Mutations in a minibinder against a Parcubacteria histidine triad protein

The surface that the binder covers on Hit, a histidine triad domain-containing protein from the Parcubacteria group, comprises a β-strand and the helices and loops beside it. The binder has 66 residues and meets this surface mainly through its first helix and second strand. All structures and binding effects described here are computed rather than measured, and they may be mistaken.

Target sequence: MDCIFCKIIRGEEPASMVYEDEMVLGFMTPHQFHEGMCLVTSKQHIDHFMDLPEDVAVRIIQTAQKIAKNIMREFQPQRVGYVVAGFGVLHAHLNIVSMKCRHDITSKHFAYMGDNGEFQFSESHLPTAARAELDQLAARIKV

Starting binder: DVLIEIEIDTDDTLEEAFKKFLRLAKEIKKAAEENGYVLVDYRFYVDKDDDDNIDALAIFELRRKR

Folding the sequences together gives this model.
């Protein structure tokens, strides 16, 4: 399967890395609505988070907490949130959310008025940060 | 579709909250399949501040197979 996370893991697509070990990989997400947004994924392609081997899931969570401490130090958000979402990229991962307010974890930034006048919820309207910016942010929170 | 929302008790560590979510998600997926449903979406939201206060919410979406 040509999963984008698998390509990143194999070095076939660029990413701004914040962590790597034998089980997991952490890298910056393209939408930086608050500095430090990133994710940790299993290197093994497993679709659903609940299907991860327990040791891999624990490693993801432990890694996310280490990254979150660096996010708190570097960017002083109100807090860091953690989100499992069952859709999008079908490769188990944990999103690490830099929060300026409580609603940041429920993705209030994804709401926008579509061309037809209806509210929509998507990341497609959000700007994508440049690679150089992502690399600089990653260097600040790298574990 | 059927939505199940569950608040996870917040006096646990973040790791224990995730372990509870993983166990719950497996049980819900199994029970759903045994009763003619499929798990079509899930979300787990958790935050933790410097004082170790944890708020955690799990949401599961089920769809009848037929």
């Amino acid at each position: 399967m040509d999963c984008i996370f698998c390509k990143i893991i194999r070095g076939e697509e660029p990413a701004s890395m914040v962590y790597e070990d034998e089980m997991v990989l952490g890298f910056m997400t393209p939408h930086q609505f608050h500095e430090g947004m990133c994710l940790v994924t299993s290197k093994q392609h497993i679709d659903h988070f609940m299907d991860l081997p327990e040791d891999v899931a624990v490693r993801i969570i432990q890694t996310a907490q280490k990254i979150a401490k660096n996010i708190m130090r570097e960017f002083q958000p109100q807090r860091v949130g953690y989100v499992v979402a069952g859709f999008g990229v079908l490769h188990a991962h944990l999103n690490i959310v830099s929060m300026k307010c409580r609603h940041d974890i429920t993705s209030k930034h994804f709401a926008y008025m579509g061309d037809n006048g209806e509210f929509q919820f998507s990341e497609s309207h959000l700007p994508t940060a440049a690679r150089a910016e992502l690399d600089q942010l990653a260097a600040r929170i790298k574990v | 579709d059927v939505l199940i929302e569950i608040e996870i008790d917040t006096d646990d560590t973040l790791e224990e909250a995730f372990k509870k979510f993983l166990r719950l998600a497996k049980e819900i997926k199994k029970a759903a399949e045994e009763n003619g449903y499929v798990l079509v979406d899930y979300r787990f939201y958790v935050d933790k501040d410097d004082d170790d206060n944890i708020d955690a919410l799990a949401i599961f979406e089920l769809r009848r197979k037929r």

In the starting model, binder residues 42 to 48 run alongside target residues V80 to G86, joined by backbone hydrogen bonds, while the binder's helix lies over the target's F49, M50, I61 and Y82. Each variant is made from the running best, initially the starting binder, and mutations always refer to the binder.

The first variant combines L14R and Y45F. L14 rests against the target's I61, Q65 and Y82, and Y45 against its V83 and I105. If these mutations were made, binding would probably be severely compromised. The model cannot place the variant reliably. A charge in a largely nonpolar site is a plausible cause, but loss of the tyrosine hydroxyl may also contribute.

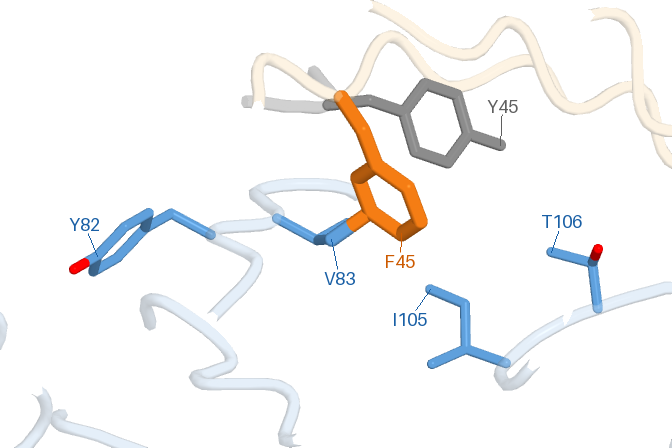
Y45F near target Y82, V83, I105 and T106, with the old side chain gray, the new one orange and target residues blue. These views use one predicted model apiece and draw its polar contacts as dashes; only those that persist from model to model count as bonds in the text.

F18Y adds a hydroxyl to a ring that sits among the target's F49, I61, Y82 and L94. This variant is predicted to be a worse binder than the running best. The tyrosine donates a hydrogen bond to the backbone of target A57 but leaves Y82 and L94, suggesting that accommodating a polar tip pulls the ring out of its hydrophobic seat.

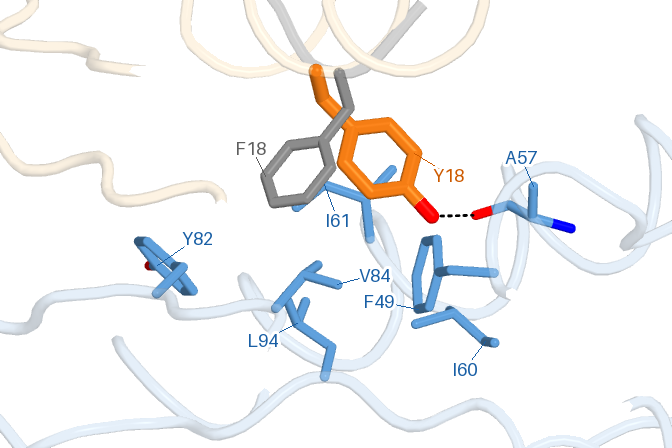
F18Y with target F49, A57, I61, Y82 and L94.

D55W replaces an aspartate on the third strand that forms a salt bridge with target R102. Its computed effect is to lower affinity. The tryptophan only grazes R102, so the added bulk apparently offers nothing in exchange for the charge pair.

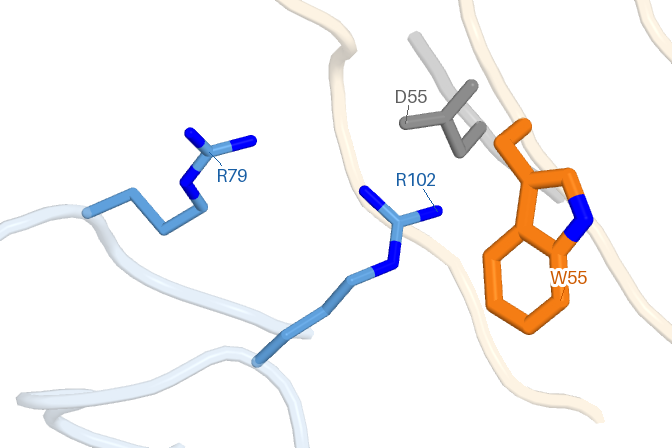
D55W with target R79 and R102.

Y42N and R43I alter adjacent strand positions. Y42 hydrogen bonds to the target's H48 and the backbones of F49 and G86, and lies against M50 and V84, while R43 touches target F87. For this variant, we would expect binding to be far weaker than the running best's. No dependable binding mode emerges. Asparagine is probably too short to span the tyrosine's partners, although R43I may share the blame.

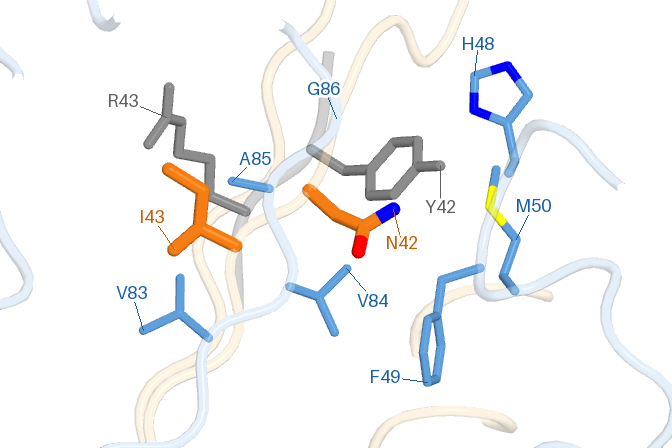
Y42N and R43I with target H48, F49, M50, V84 and G86.

K26A shortens a helix lysine that leans on target M50. In comparison to the running best, this binder shows a predicted loss of affinity. Alanine hardly reaches M50, which suggests that the lysine's aliphatic stem provides useful cover for the methionine.

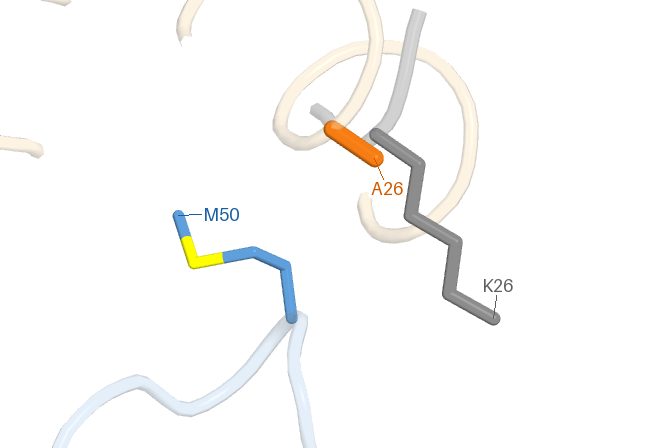
K26A with target M50.

The next variant carries E15R and K48H. E15 lies at the fringe of the target's V58, I61 and Q62, and K48 makes a backbone hydrogen bond with target V80. With both mutations, binding would probably be compromised. R15 settles against target V58, and the backbone bond at position 48 moves to target R79. The end of the strand pairing may be disturbed, but the two effects cannot be separated.

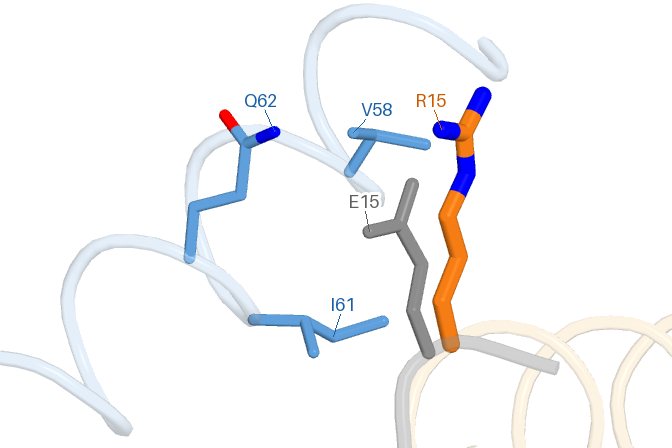
E15R with target V58, I61 and Q62.

L14Q and Y45W revisit the leucine beside target I61, Q65 and Y82 and the tyrosine over target V83 and I105. The variant is predicted to be a much worse binder than the running best. Its position on the target is uncertain. A polar amide at 14 could weaken the hydrophobic contact, and an indole at 45 could be too large.

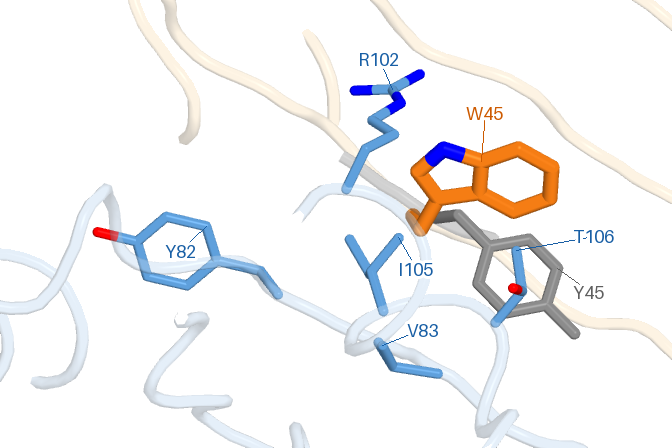
Y45W with target Y82, V83, R102, I105 and T106, the variant laid onto the earlier design's pose.

V46H changes a valine that touches target Y82 and pairs with it through the backbone. In the model, this mutation sharply lowers affinity. No trustworthy complex is obtained, possibly because a bulky, polar ring cannot fit where the two strands must approach closely.

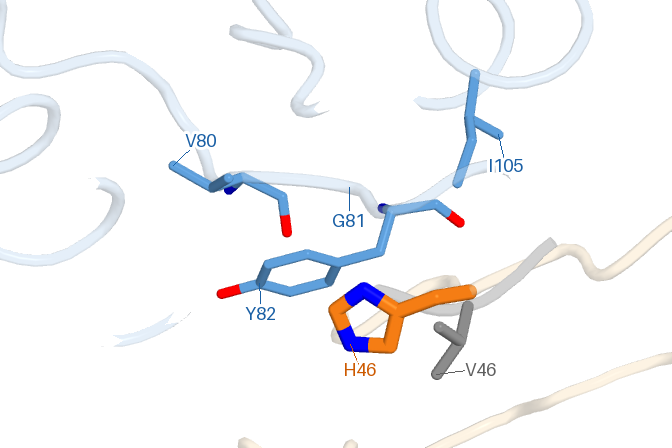
V46H with target V80, G81, Y82 and I105, the variant laid onto the earlier design's pose.

Y42D alters only the tyrosine that links the target's H48, F49, M50, V84 and G86. Here we would expect binding to be weaker than the running best's. The aspartate retains contact with M50 but none of the hydrogen bonds, and the binder's K26 and R43 lose their contacts as well. The tyrosine thus seems to hold its neighbours in place too.

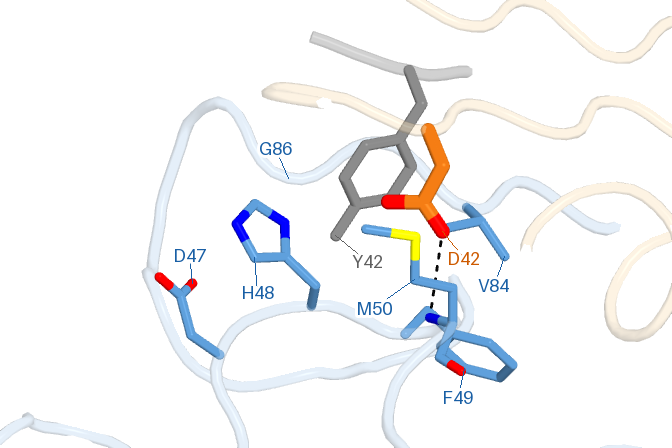
Y42D with target H48, F49, M50, V84 and G86.

D41Q, at a residue that only brushes target G86 and F87, is paired with Y45W, at the tyrosine covering target V83 and I105. Relative to the running best, this binder shows a large predicted loss of affinity. Again the model finds no convincing placement. Tryptophan at 45 has now fared badly with different partners, which casts suspicion on it without isolating its effect.

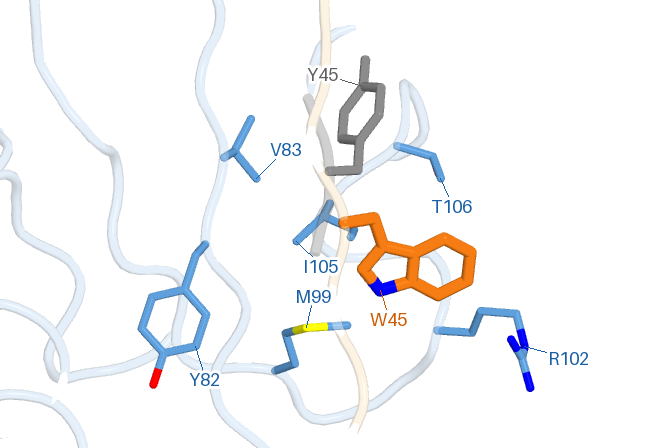
Y45W with target V83, M99, R102, I105 and T106.

K29Q and D49N each remove a charge. K29 forms a salt bridge with target D51, whereas D49 is only marginally in contact with target R79. If both were made, binding would probably suffer. Q29 scarcely meets target M50 or D51, and N49 remains peripheral, making the broken salt bridge the likelier explanation.

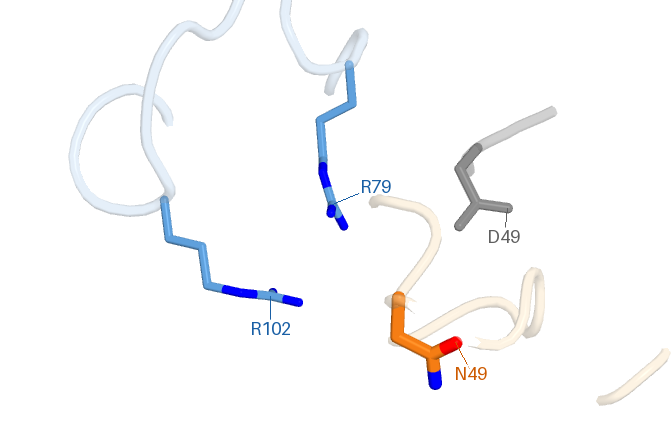
D49N with target R79 and R102, the old binder laid onto the new pose.

K19L replaces a helix lysine that makes only glancing contact with target E54 and V58. The variant is predicted to be a better binder than the running best. Leucine fits against both residues, and the binder's E15 now engages target I61 and Q62 and hydrogen bonds to Q65, although V46 loses its side-chain contact with target Y82. A compact nonpolar group probably helps seat the binder's helix against the target's. K19L is carried forward.

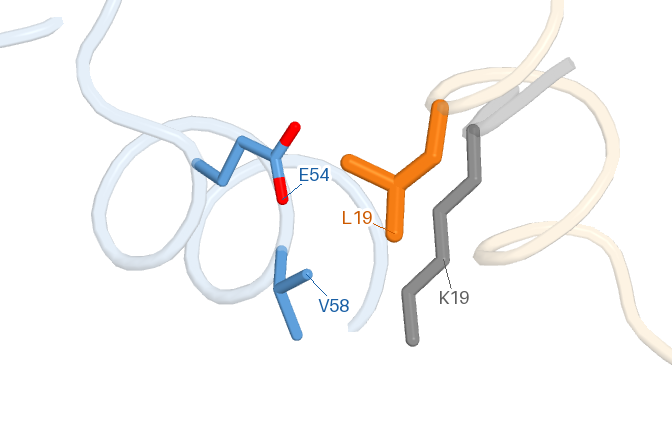
K19L with target E54 and V58.

V46T and D49Q alter the valine whose backbone pairs with target Y82 and the aspartate at the edge of target R79. Together they are computed to lower affinity greatly. T46 keeps the pairing and touches Y82, and Q49 hydrogen bonds to the backbone of target V80. However, the binder's F18 loses target Y82, and E15 loses target Q62 and Q65. The gains along the strand may come at the helix's expense.

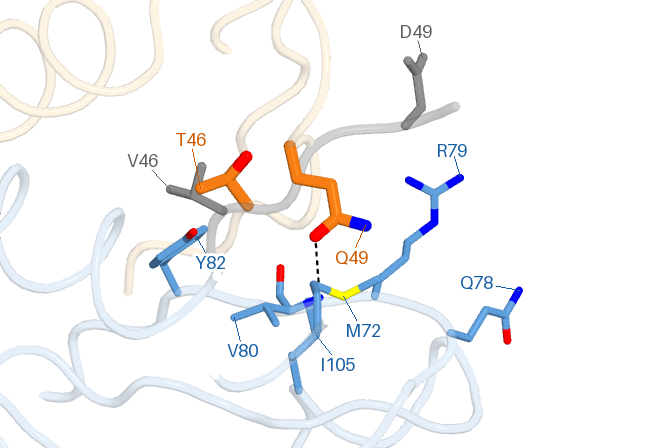
V46T and D49Q with target R79, V80 and Y82.

F44L and V46A shrink residues whose backbones pair with target V84 and Y82, respectively, with the F44 ring also resting on V84. We would expect this variant to bind more strongly than the running best. Both backbone pairings persist and no contact is added, so the contacts do not explain the gain. Smaller side chains may let the strands settle together more easily. Both mutations are carried forward.

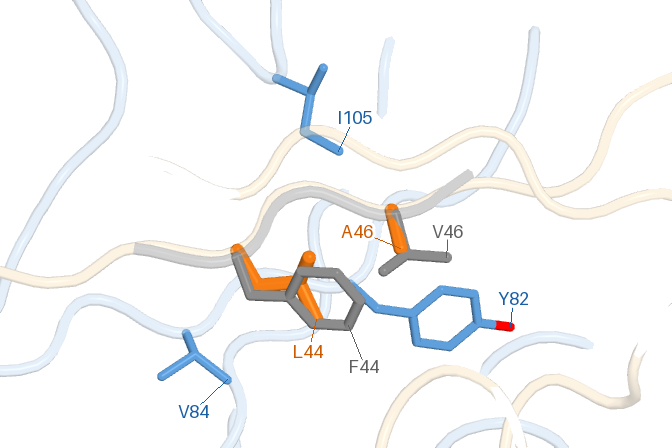
F44L and V46A with target Y82 and V84.

E15S and F21V shorten two helix residues. E15 touches target I61 and Q62 and hydrogen bonds to Q65, and F21 now contacts target V84. Compared with the running best, the variant shows a predicted drop in affinity. Serine contacts only target V58, valine makes no stable contact, and the binder's F18 slips from target F49 and V84. A new salt bridge from D50 to target R79 apparently cannot offset these losses along the helix.

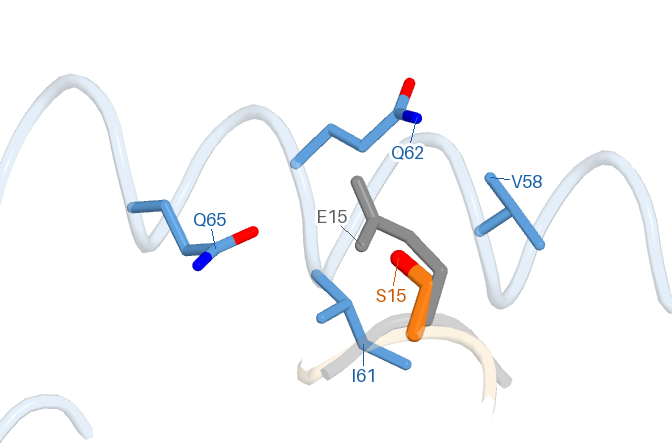
E15S with target V58, I61, Q62 and Q65.

L22N puts an amide in place of a leucine lying against target F49 and M50. If this mutation were made, binding would probably be about the same. Asparagine keeps both contacts and adds a hydrogen bond to the F49 backbone, while the binder's K26 gains one to the M50 backbone. These bonds may just repay the cost of burying a polar group. The running best retains leucine.

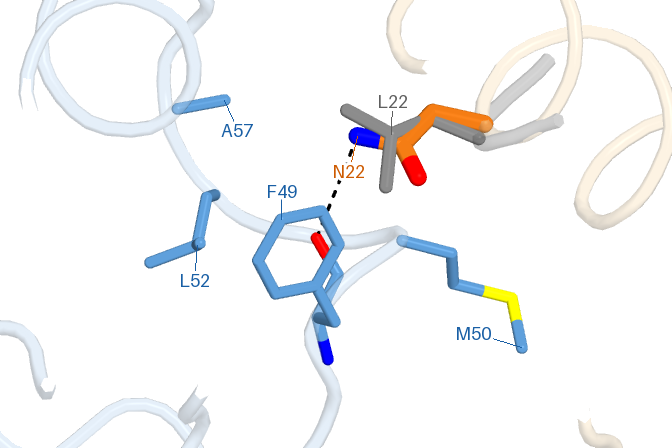
L22N with target F49, M50, L52 and A57.

F21Y and D47Y introduce tyrosines at the phenylalanine touching target V84 and the aspartate that forms a salt bridge with target R79. The variant is predicted to bind better than the running best. Y21 stays on V84, and Y47 lies against R79 and reaches target M99. The binder's D50 takes over the salt bridge, and the K48 backbone also bonds to R79. Added aromatic surface without loss of charge pairing could explain the gain, though neither mutation is tested alone. Both are carried forward.

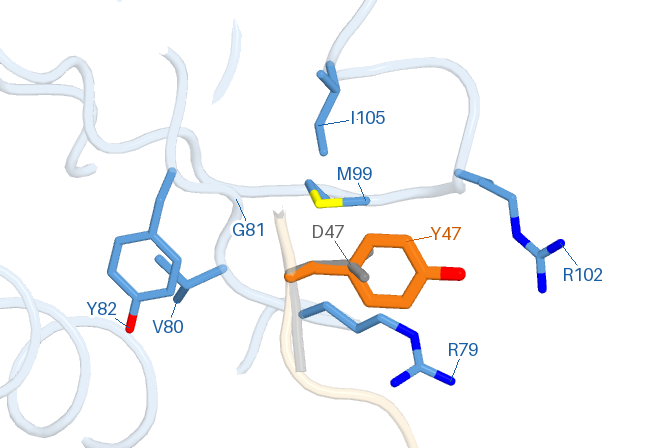
D47Y with target R79, M99, R102 and I105.

A46Q lengthens the alanine whose backbone pairs with target Y82. The modelled effect is lower affinity. The pairing survives, but the binder's F18 loses Y82 and E15 loses target Q62 and Q65, as in the variant carrying threonine here. A larger or more polar residue at 46 seems to unsettle the helix.

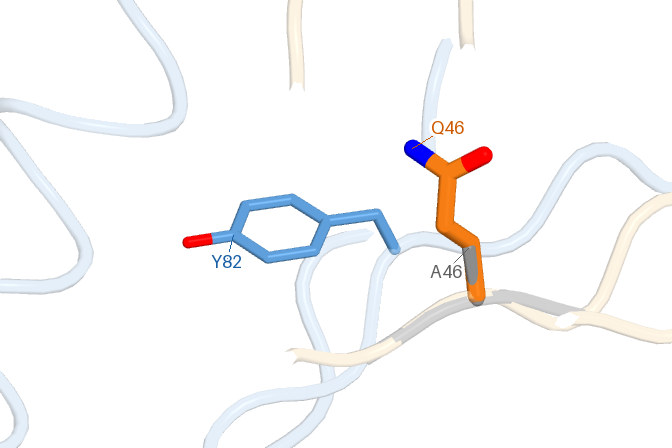
A46Q with target Y82.

K26E reverses the charge of the lysine resting on target M50. For this variant, we would expect binding to be far weaker than the running best's. Glutamate makes little contact with M50, and the binder also loses the contacts of K29 with M50, Y21 with target V84 and R23 with target E54. Repulsion from nearby target D51 may add to the loss of cover seen with alanine.

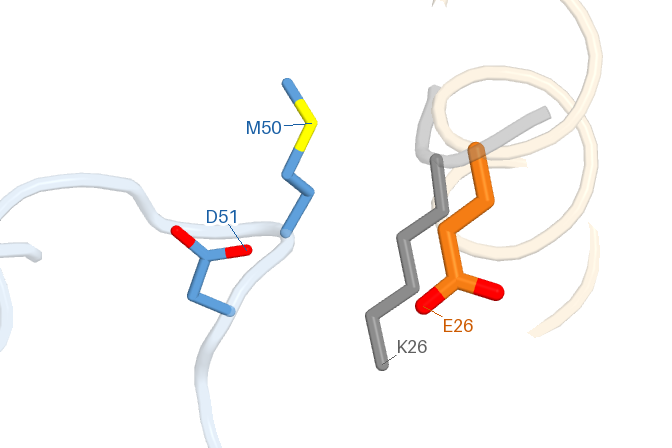
K26E with target M50 and D51.

The best design overall carries K19L, F21Y, F44L, V46A and D47Y. It is predicted to bind far better than the starting binder, and its interface is modelled with confidence.

Final binder: DVLIEIEIDTDDTLEEAFLKYLRLAKEIKKAAEENGYVLVDYRLYAYKDDDDNIDALAIFELRRKR

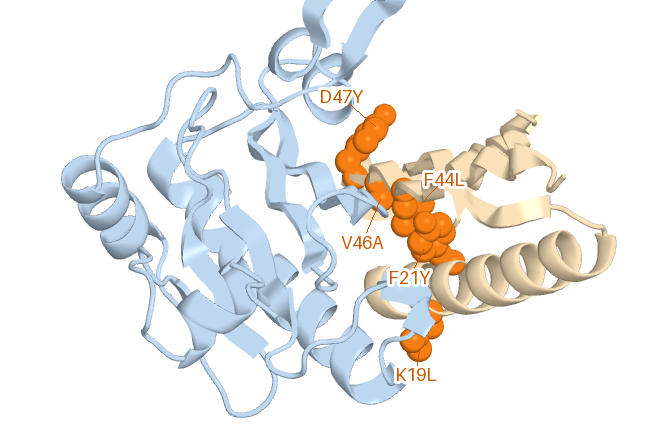
The final complex, with the target pale blue, the binder pale orange and side chains that differ from the start as orange spheres.

For this target, the predictions favor a binder strand paired with the target's Y82 to G86, with tyrosine at binder position 42 to reach target H48 and the surrounding backbone. They favor small residues beside the pairing, with alanine at 46 accompanied by leucine at 44. Tyrosines at 45 and 47 cover target V83, I105 and M99, and an acidic side chain nearby pairs with target R79.

On the binder's helix, the predictions favor phenylalanine at 18 in the hydrophobic pocket, leucine at 19 against target V58, and lysine at 26 over target M50. Leucine at 14, glutamate at 15 and an aromatic ring at 21 are also favored, on the less direct evidence of paired mutations, while position 22 accepts leucine or asparagine. The changes to avoid are a hydroxyl on the ring at 18, short or acidic residues at 26 and 42, bulky or polar residues at 46, and removal of a salt bridge with nothing to replace it.